User: Here is the target, a bacterial carrier domain-containing protein: MNNIETKCVQLFSKIMGVPAKSIGDHSSPDTIEEWDSLLHVELIANLEKTFSIQISPEEGIELEDFKSIVSIVENKLH
And here is the starting nanobody: QVQLVESGGGLVQPGGSLRLSCVDSRSFSNVLYWNWYRQAPGKERELVAALAINGRTSYADSVKGRFTISRDNAKNTVYLQMRDLKPEDTAVYYCNLRLLGRRGENPWGQGTQVTVSS

The two are predicted to dock like this:
């Protein structure tokens, strides 16, 4: 599937419990109240599973917004 | 005031064991990871073990199978159980918290020395 961003939006929406349409490049823990520590690490685990990639704890802390989430998945798949 | 306090370091022979403790007196919220790092003389600090808020652990390859990270929530204490210690494990060990948020300051302890020498 060449639709990485679409999968990320759907996964993020499911994990965080927010509407997909409310998710933008600058969505972050500061702008999404639901985005807490537990859901952050659950999101990382689900990204790893969905895309068959590995994200280290140090990489996970760098994922400060939705744009960075899409970027790391793209980088890991290339 | 010191907010993370490591203890349990010392001098041990190769093959020995130590258990490090790190007490979090501030009960920080929004923790992503409880970490142990180490820094040997002349080397960069390296991540040794991490415990995620969801209970998942990860370890550096050099310590996998020998070190175990765990936490006691009631005591706000994270542990590093070290077994089968080797001279190359000699370092200052630091505990560290990684907090969620773009402005999160990640508190560090002052470190505890582990020396593995025959």
């Amino acid at each position: 599937m060449n639709n990485i961003e679409t999968k990320c939006v759907q996964l993020f929406s499911k994990i965080m419990g927010v509407p997909a349409k409310s998710i933008g490049d600058h969505s972050s823990p500061d702008t999404i109240e639901e985005w807490d520590s537990l859901l952050h690490v659950e999101l990382i685990a689900n990204l790893e599973k969905t895309f068959s990639i590995q994200i280290s704890p140090e990489e996970g802390i760098e994922l400060e917004d939705f744009k960075s989430i899409v970027s790391i998945v793209e980088n890991k798949l290339h | 005031q010191v907010q993370l306090v490591e203890s349990g370091g010392g001098l041990v022979q190769p093959g020995g064991s130590l258990r490090l403790s790190c007490v979090d007196s501030r009960s920080f919220s929004n923790v992503l990871y409880w970490n142990w790092y180490r820094q040997a003389p002349g080397k960069e600090r390296e991540l040794v073990a991490a415990l995620a808020i969801n209970g998942r652990t990860s370890y550096a390859d050099s310590v996998k199978g020998r070190f175990t990270i765990s936490r006691d929530n009631a005591k706000n204490t994270v542990y590093l159980q070290m077994r089968d210690l080797k001279p190359e494990d000699t370092a200052v060990y630091y505990c560290n918290l990684r907090l969620l948020g773009r402005r999160g300051e990640n508190p560090w302890g002052q470190g505890t020395q582990v020396t593995v020498s025959s």
How does it sit?

Advisor: Numbering each chain sequentially, the nanobody's CDR1 and CDR2 cover the target's helical Ser37, Leu38, His40 and Val41. CDR3 reaches target Pro29, Trp35, Asp36 and Ile61, while CDR1, CDR2 and the framework meet the target's Pro57–Glu58 patch. All structures and binding effects here are model predictions, so experiments might show otherwise.

User: The first candidate carries p.Ile53Met. What happens?

Advisor: In CDR2, Ile53 rests against target Ser37, Leu38 and Val41. Predicted affinity is essentially unchanged. Methionine covers the same residues, so either hydrophobic side chain seems to serve. The starting design remains the parent, the best so far.

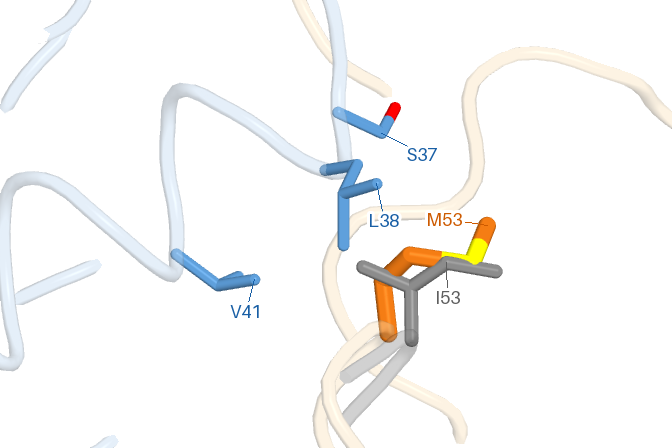
The p.Ile53Met site beside target Ser37, Leu38 and Val41, with the old side chain gray, the new one orange and target residues blue. Only one of the repeated predictions is pictured each time, with dashes for its possible hydrogen bonds; the text goes by what most predictions agree on, which may be fewer bonds.

User: What about p.Asn30His/p.Arg98Pro?

Advisor: Asn30 in CDR1 makes a backbone hydrogen bond to target Ser37, and Arg98 in CDR3 touches target Ile61. The pair brings a predicted gain and becomes the parent. Both contacts persist, while binder Asn54 gains a hydrogen bond to target Glu42 and binder Arg103 a salt bridge to target Glu64. Proline may reshape CDR3, but neither mutation is isolated.

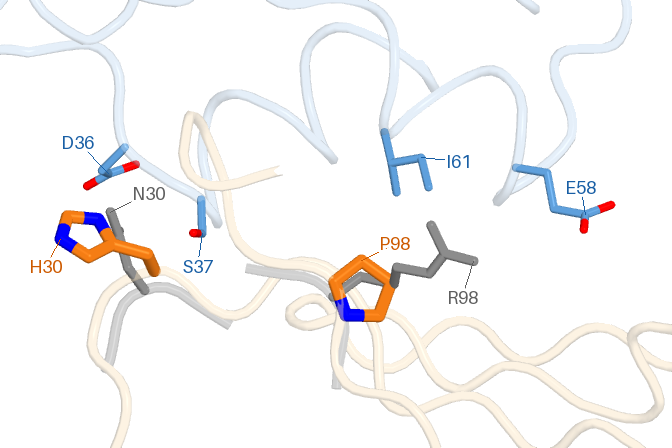
The p.Asn30His/p.Arg98Pro sites with target Ser37 and Ile61.

User: And p.Leu32Ile/p.Arg103His?

Advisor: CDR1's Leu32 lies against target Ser37, His40 and Ile61; Arg103 forms salt bridges with target Glu62 and Glu64. Predicted affinity is lower. Ile32 retains only His40, His103 trades the salt bridges for hydrogen bonds to Ile61 and Glu64, and binder Asn54 loses its bond to Glu42. Either mutation could be responsible.

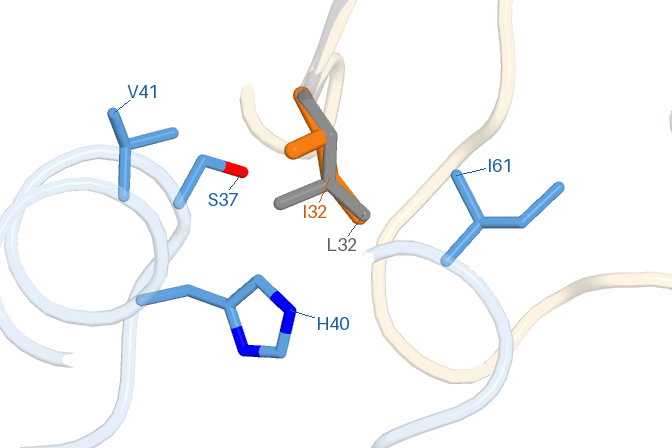
The p.Leu32Ile site with target Ser37, His40 and Ile61.

User: How does p.Ser29Thr/p.Leu32Ile compare?

Advisor: Ser29 in CDR1 only grazes target Ser37, while Leu32 spans target Ser37, His40 and Ile61. This is a predicted loss. Thr29 stays marginal, and Ile32 again keeps just His40. That repetition suggests isoleucine, branching closer to the backbone, cannot match leucine's reach.

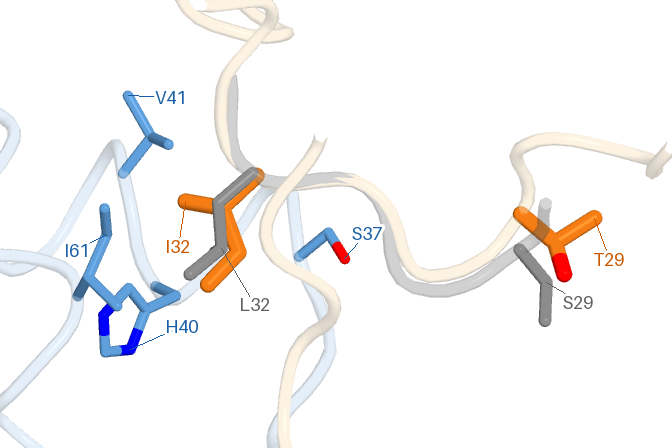
The p.Ser29Thr/p.Leu32Ile sites with target Ser37 and His40.

User: What does p.Arg103Asn do?

Advisor: Arg103 pairs with target Glu62 and Glu64. Predicted affinity holds steady, and the parent stays. Asn103 merely brushes target Ile61 and Glu64, so the salt bridges appear dispensable, perhaps because water competes for these charges.

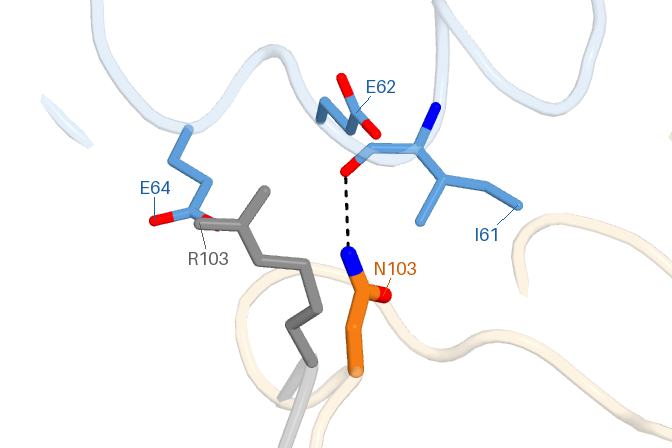
The p.Arg103Asn site with target Ile61, Glu62 and Glu64.

User: And p.Ser58Tyr?

Advisor: Ser58 in CDR2 hardly reaches target Pro57. Predicted affinity is higher, making this the parent. Tyr58 packs against the proline, and the binder's framework Tyr37 gains a hydrogen bond to target Glu58. Aromatic rings suit proline's nonpolar face, which probably helps here.

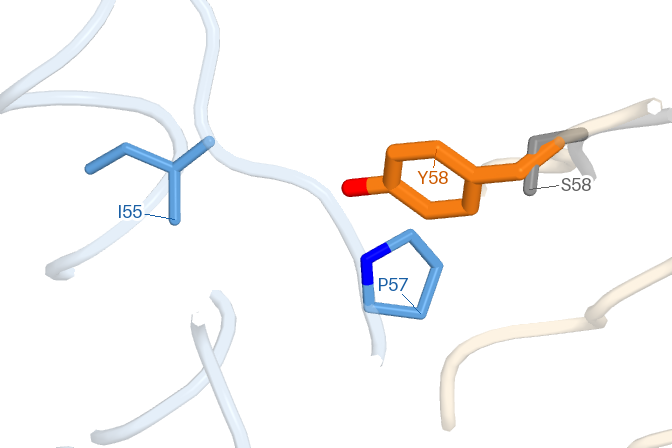
The p.Ser58Tyr site with target Ile55 and Pro57.

User: What follows from p.Asn54Gly/p.Leu100Phe?

Advisor: CDR2's Asn54 touches target Val41, and CDR3's Leu100 nestles among target Pro29, Trp35, Asp36 and His40. The result is a large predicted loss. Gly54 nearly loses Val41. Phe100 adds target Ser37, while binder His30, Val31 and Ile53 lose their contacts with it. The ring may crowd them out, though glycine could also contribute.

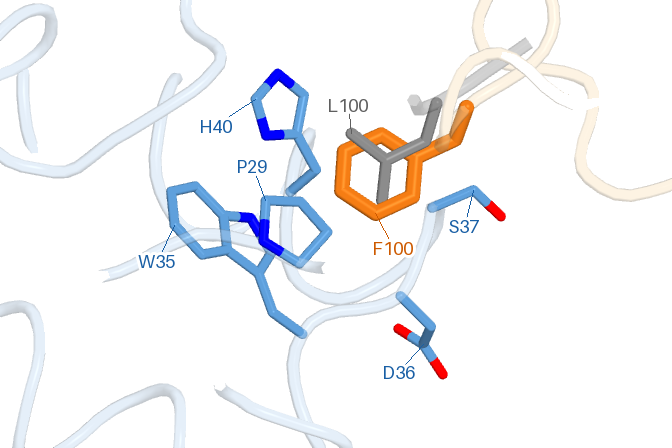
The p.Leu100Phe site with target Pro29, Trp35, Ser37 and His40.

User: How does p.Pro98Gly fare?

Advisor: Pro98 leans on target Ile61. The mutation gives a predicted gain and is carried forward. Gly98 scarcely touches Ile61, but binder Tyr37 now packs against target Glu58, and binder Arg102 takes over the Glu64 salt bridge from Arg103. Removing the side chain may let CDR3 settle more comfortably.

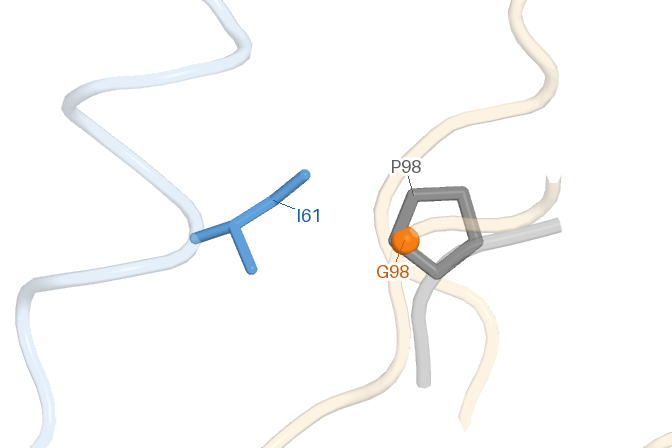
The p.Pro98Gly site with target Ile61.

User: What about p.Ile53Met on this parent?

Advisor: Ile53 still covers target Ser37, Leu38 and Val41. No clear change is predicted, so isoleucine stays. Met53 gives up Val41, but binder Ala52 picks it up, possibly compensating.

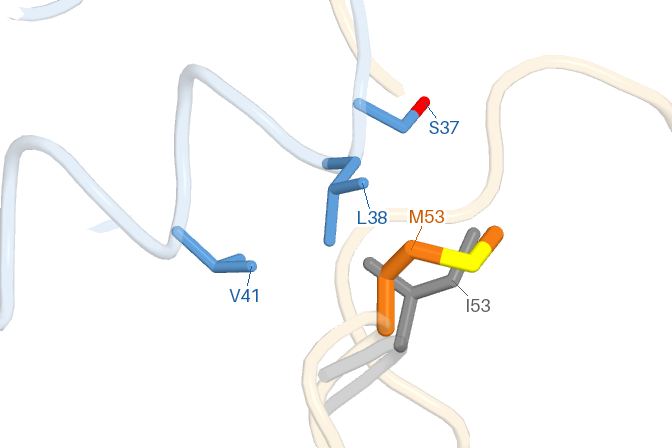
The p.Ile53Met site with target Ser37, Leu38 and Val41.

User: And p.His30Asn/p.Asn106Thr?

Advisor: His30 bonds to target Ser37 through the backbone, and CDR3's Asn106 skims target Ile61. Predicted affinity is level with the parent's, and neither mutation is kept. Asn30 preserves the bond, Thr106 has no lasting contact, and binder Tyr37 loses its bond to target Glu58. A backbone interaction plausibly tolerates either side chain at position 30.

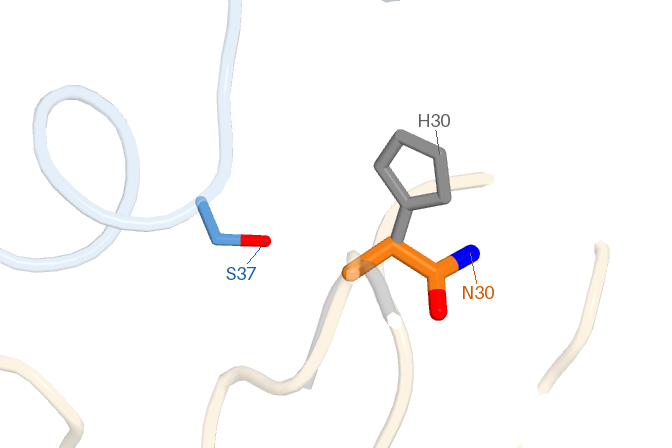
The p.His30Asn site with target Ser37.

User: What does p.Leu100Tyr do?

Advisor: Leu100 sits among target Pro29, Trp35, Asp36 and His40. Predicted affinity is much lower. Tyr100 adds contact with target Ser37 and a hydrogen bond to the Trp35 backbone, yet binder His30 loses its Ser37 bond. Phenylalanine's candidate lost that bond too, suggesting aromatic rings are too bulky here.

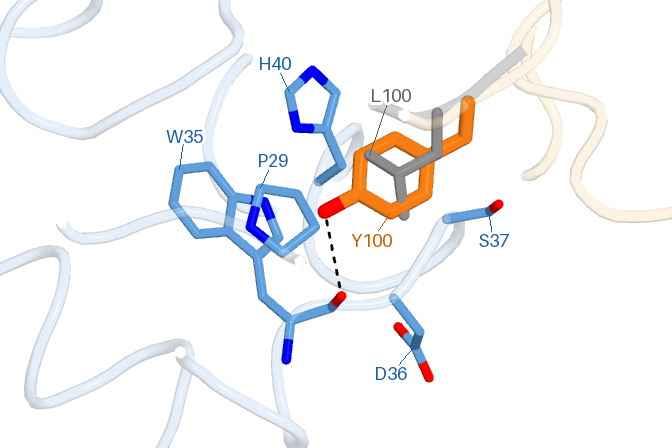
The p.Leu100Tyr site with target Trp35, Ser37 and His40.

User: How about p.Ala52Val?

Advisor: Ala52 in CDR2 lies just at the edge of target Val41. A predicted loss follows. Val52 packs against Val41, and binder Tyr33 gains target Gly60. These added contacts do not explain the result; space may simply be tight.

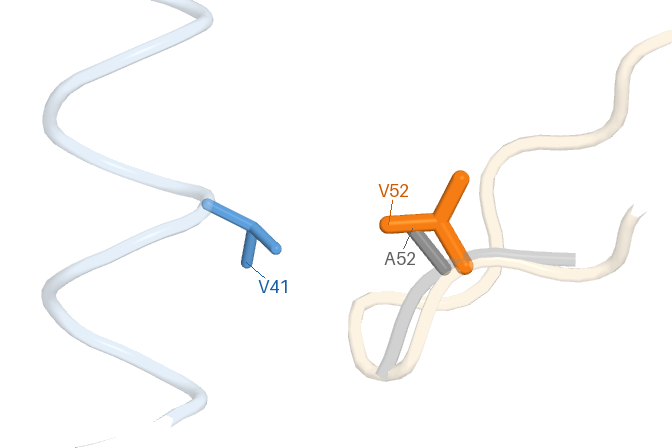
The p.Ala52Val site with target Val41.

User: And p.Leu32Ser/p.Tyr58Asp?

Advisor: Leu32 now contacts target Ser37, His40, Val41 and Ile61, while Tyr58 covers target Pro57. Predicted affinity is lower. Ser32 only brushes those neighbors, although binder Tyr33 and Ala52 move onto Val41, and Asp58 still meets Pro57. Both mutations remove nonpolar surface and may share the cost.

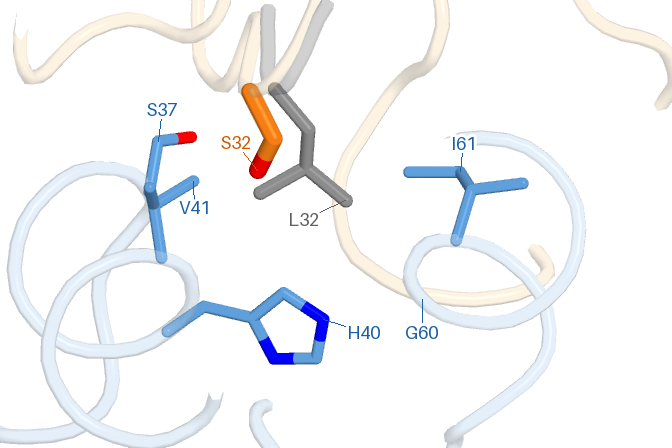
The p.Leu32Ser site with target Ser37, His40, Val41 and Ile61.

User: What happens with p.Arg102Lys?

Advisor: Arg102 in CDR3 forms a salt bridge with target Glu64. The prediction is neutral, leaving the parent in place. Lys102 makes no stable target contact, so this charge pair also seems to matter little.

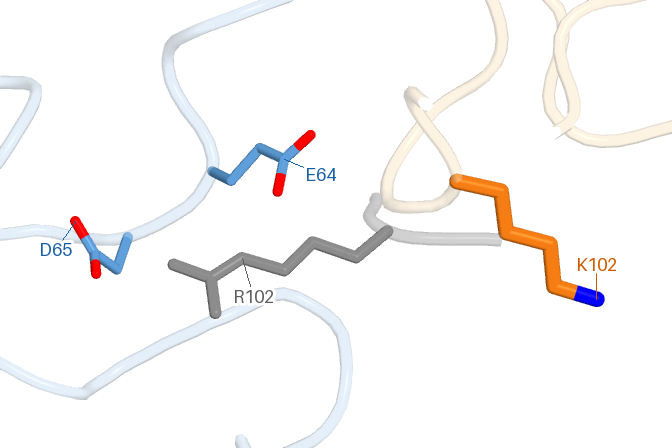
The p.Arg102Lys site with target Glu64 and Asp65.

User: And p.Tyr33Asn/p.Ile53Tyr?

Advisor: CDR1's Tyr33 lies across target Pro57 and Ile61, and Ile53 against target Ser37, Leu38 and Val41. Together the mutations cause a large predicted loss. Asn33 keeps only Ile61, while Tyr53 retains isoleucine's partners. Lost packing on Pro57 or excess bulk at position 53 could account for it.

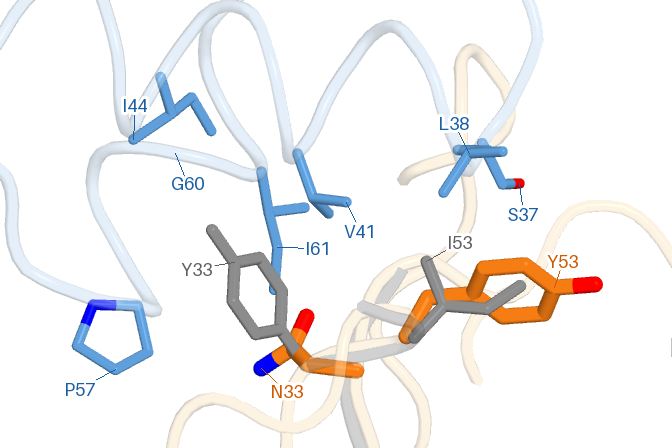
The p.Tyr33Asn/p.Ile53Tyr sites with target Leu38, Val41, Pro57 and Ile61.

User: How does p.Leu32Tyr fare?

Advisor: Leu32 links target Ser37, His40 and Val41 with Ile61. Predicted affinity is far lower. Tyr32 misses Ile61, binder Tyr33 loses it too, and binder Tyr37 no longer bonds to target Glu58. The larger ring probably pushes that side of the interface apart.

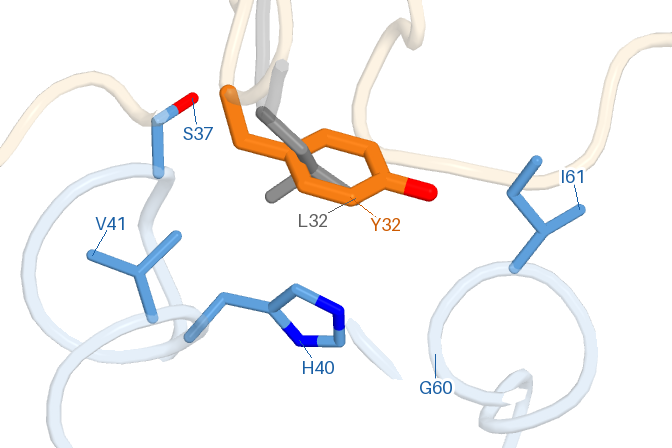
The p.Leu32Tyr site with target Ser37, His40, Val41 and Ile61.

User: Which design is best overall?

Advisor: It carries p.Asn30His/p.Ser58Tyr/p.Arg98Gly relative to the start, with much higher predicted affinity and a confidently modelled interface: QVQLVESGGGLVQPGGSLRLSCVDSRSFSHVLYWNWYRQAPGKERELVAALAINGRTYYADSVKGRFTISRDNAKNTVYLQMRDLKPEDTAVYYCNLGLLGRRGENPWGQGTQVTVSS

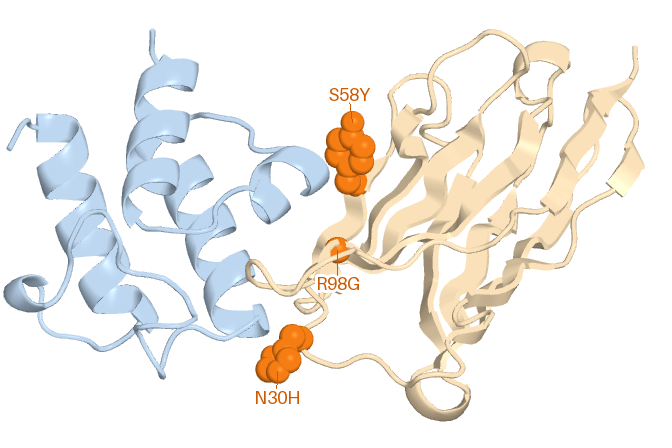
The final complex, with the target pale blue, the binder pale orange and side chains differing from the start as orange spheres.

User: What does this target want from a binder?

Advisor: The predictions favor closely fitted, medium-sized hydrophobic side chains around the target's Ser37–Val41 helix: leucine at binder positions 32 and 100, and isoleucine or methionine at 53. Target Ser37 also takes a backbone hydrogen bond from binder position 30, whether histidine or asparagine.

At the target's Pro57–Glu58 patch, they favor tyrosine at binder position 58, alongside Tyr33 and framework Tyr37, though those two are never varied alone. Small residues do best, with alanine at binder position 52 and glycine at 98. Salt bridges from binder positions 102 or 103 to target Glu64 appear optional.

The changes to avoid are aromatic rings at binder positions 32 and 100, valine at 52, and probably isoleucine or serine at 32. Extra contacts bring no predicted benefit there when they disturb the packing and hydrogen bonds nearby.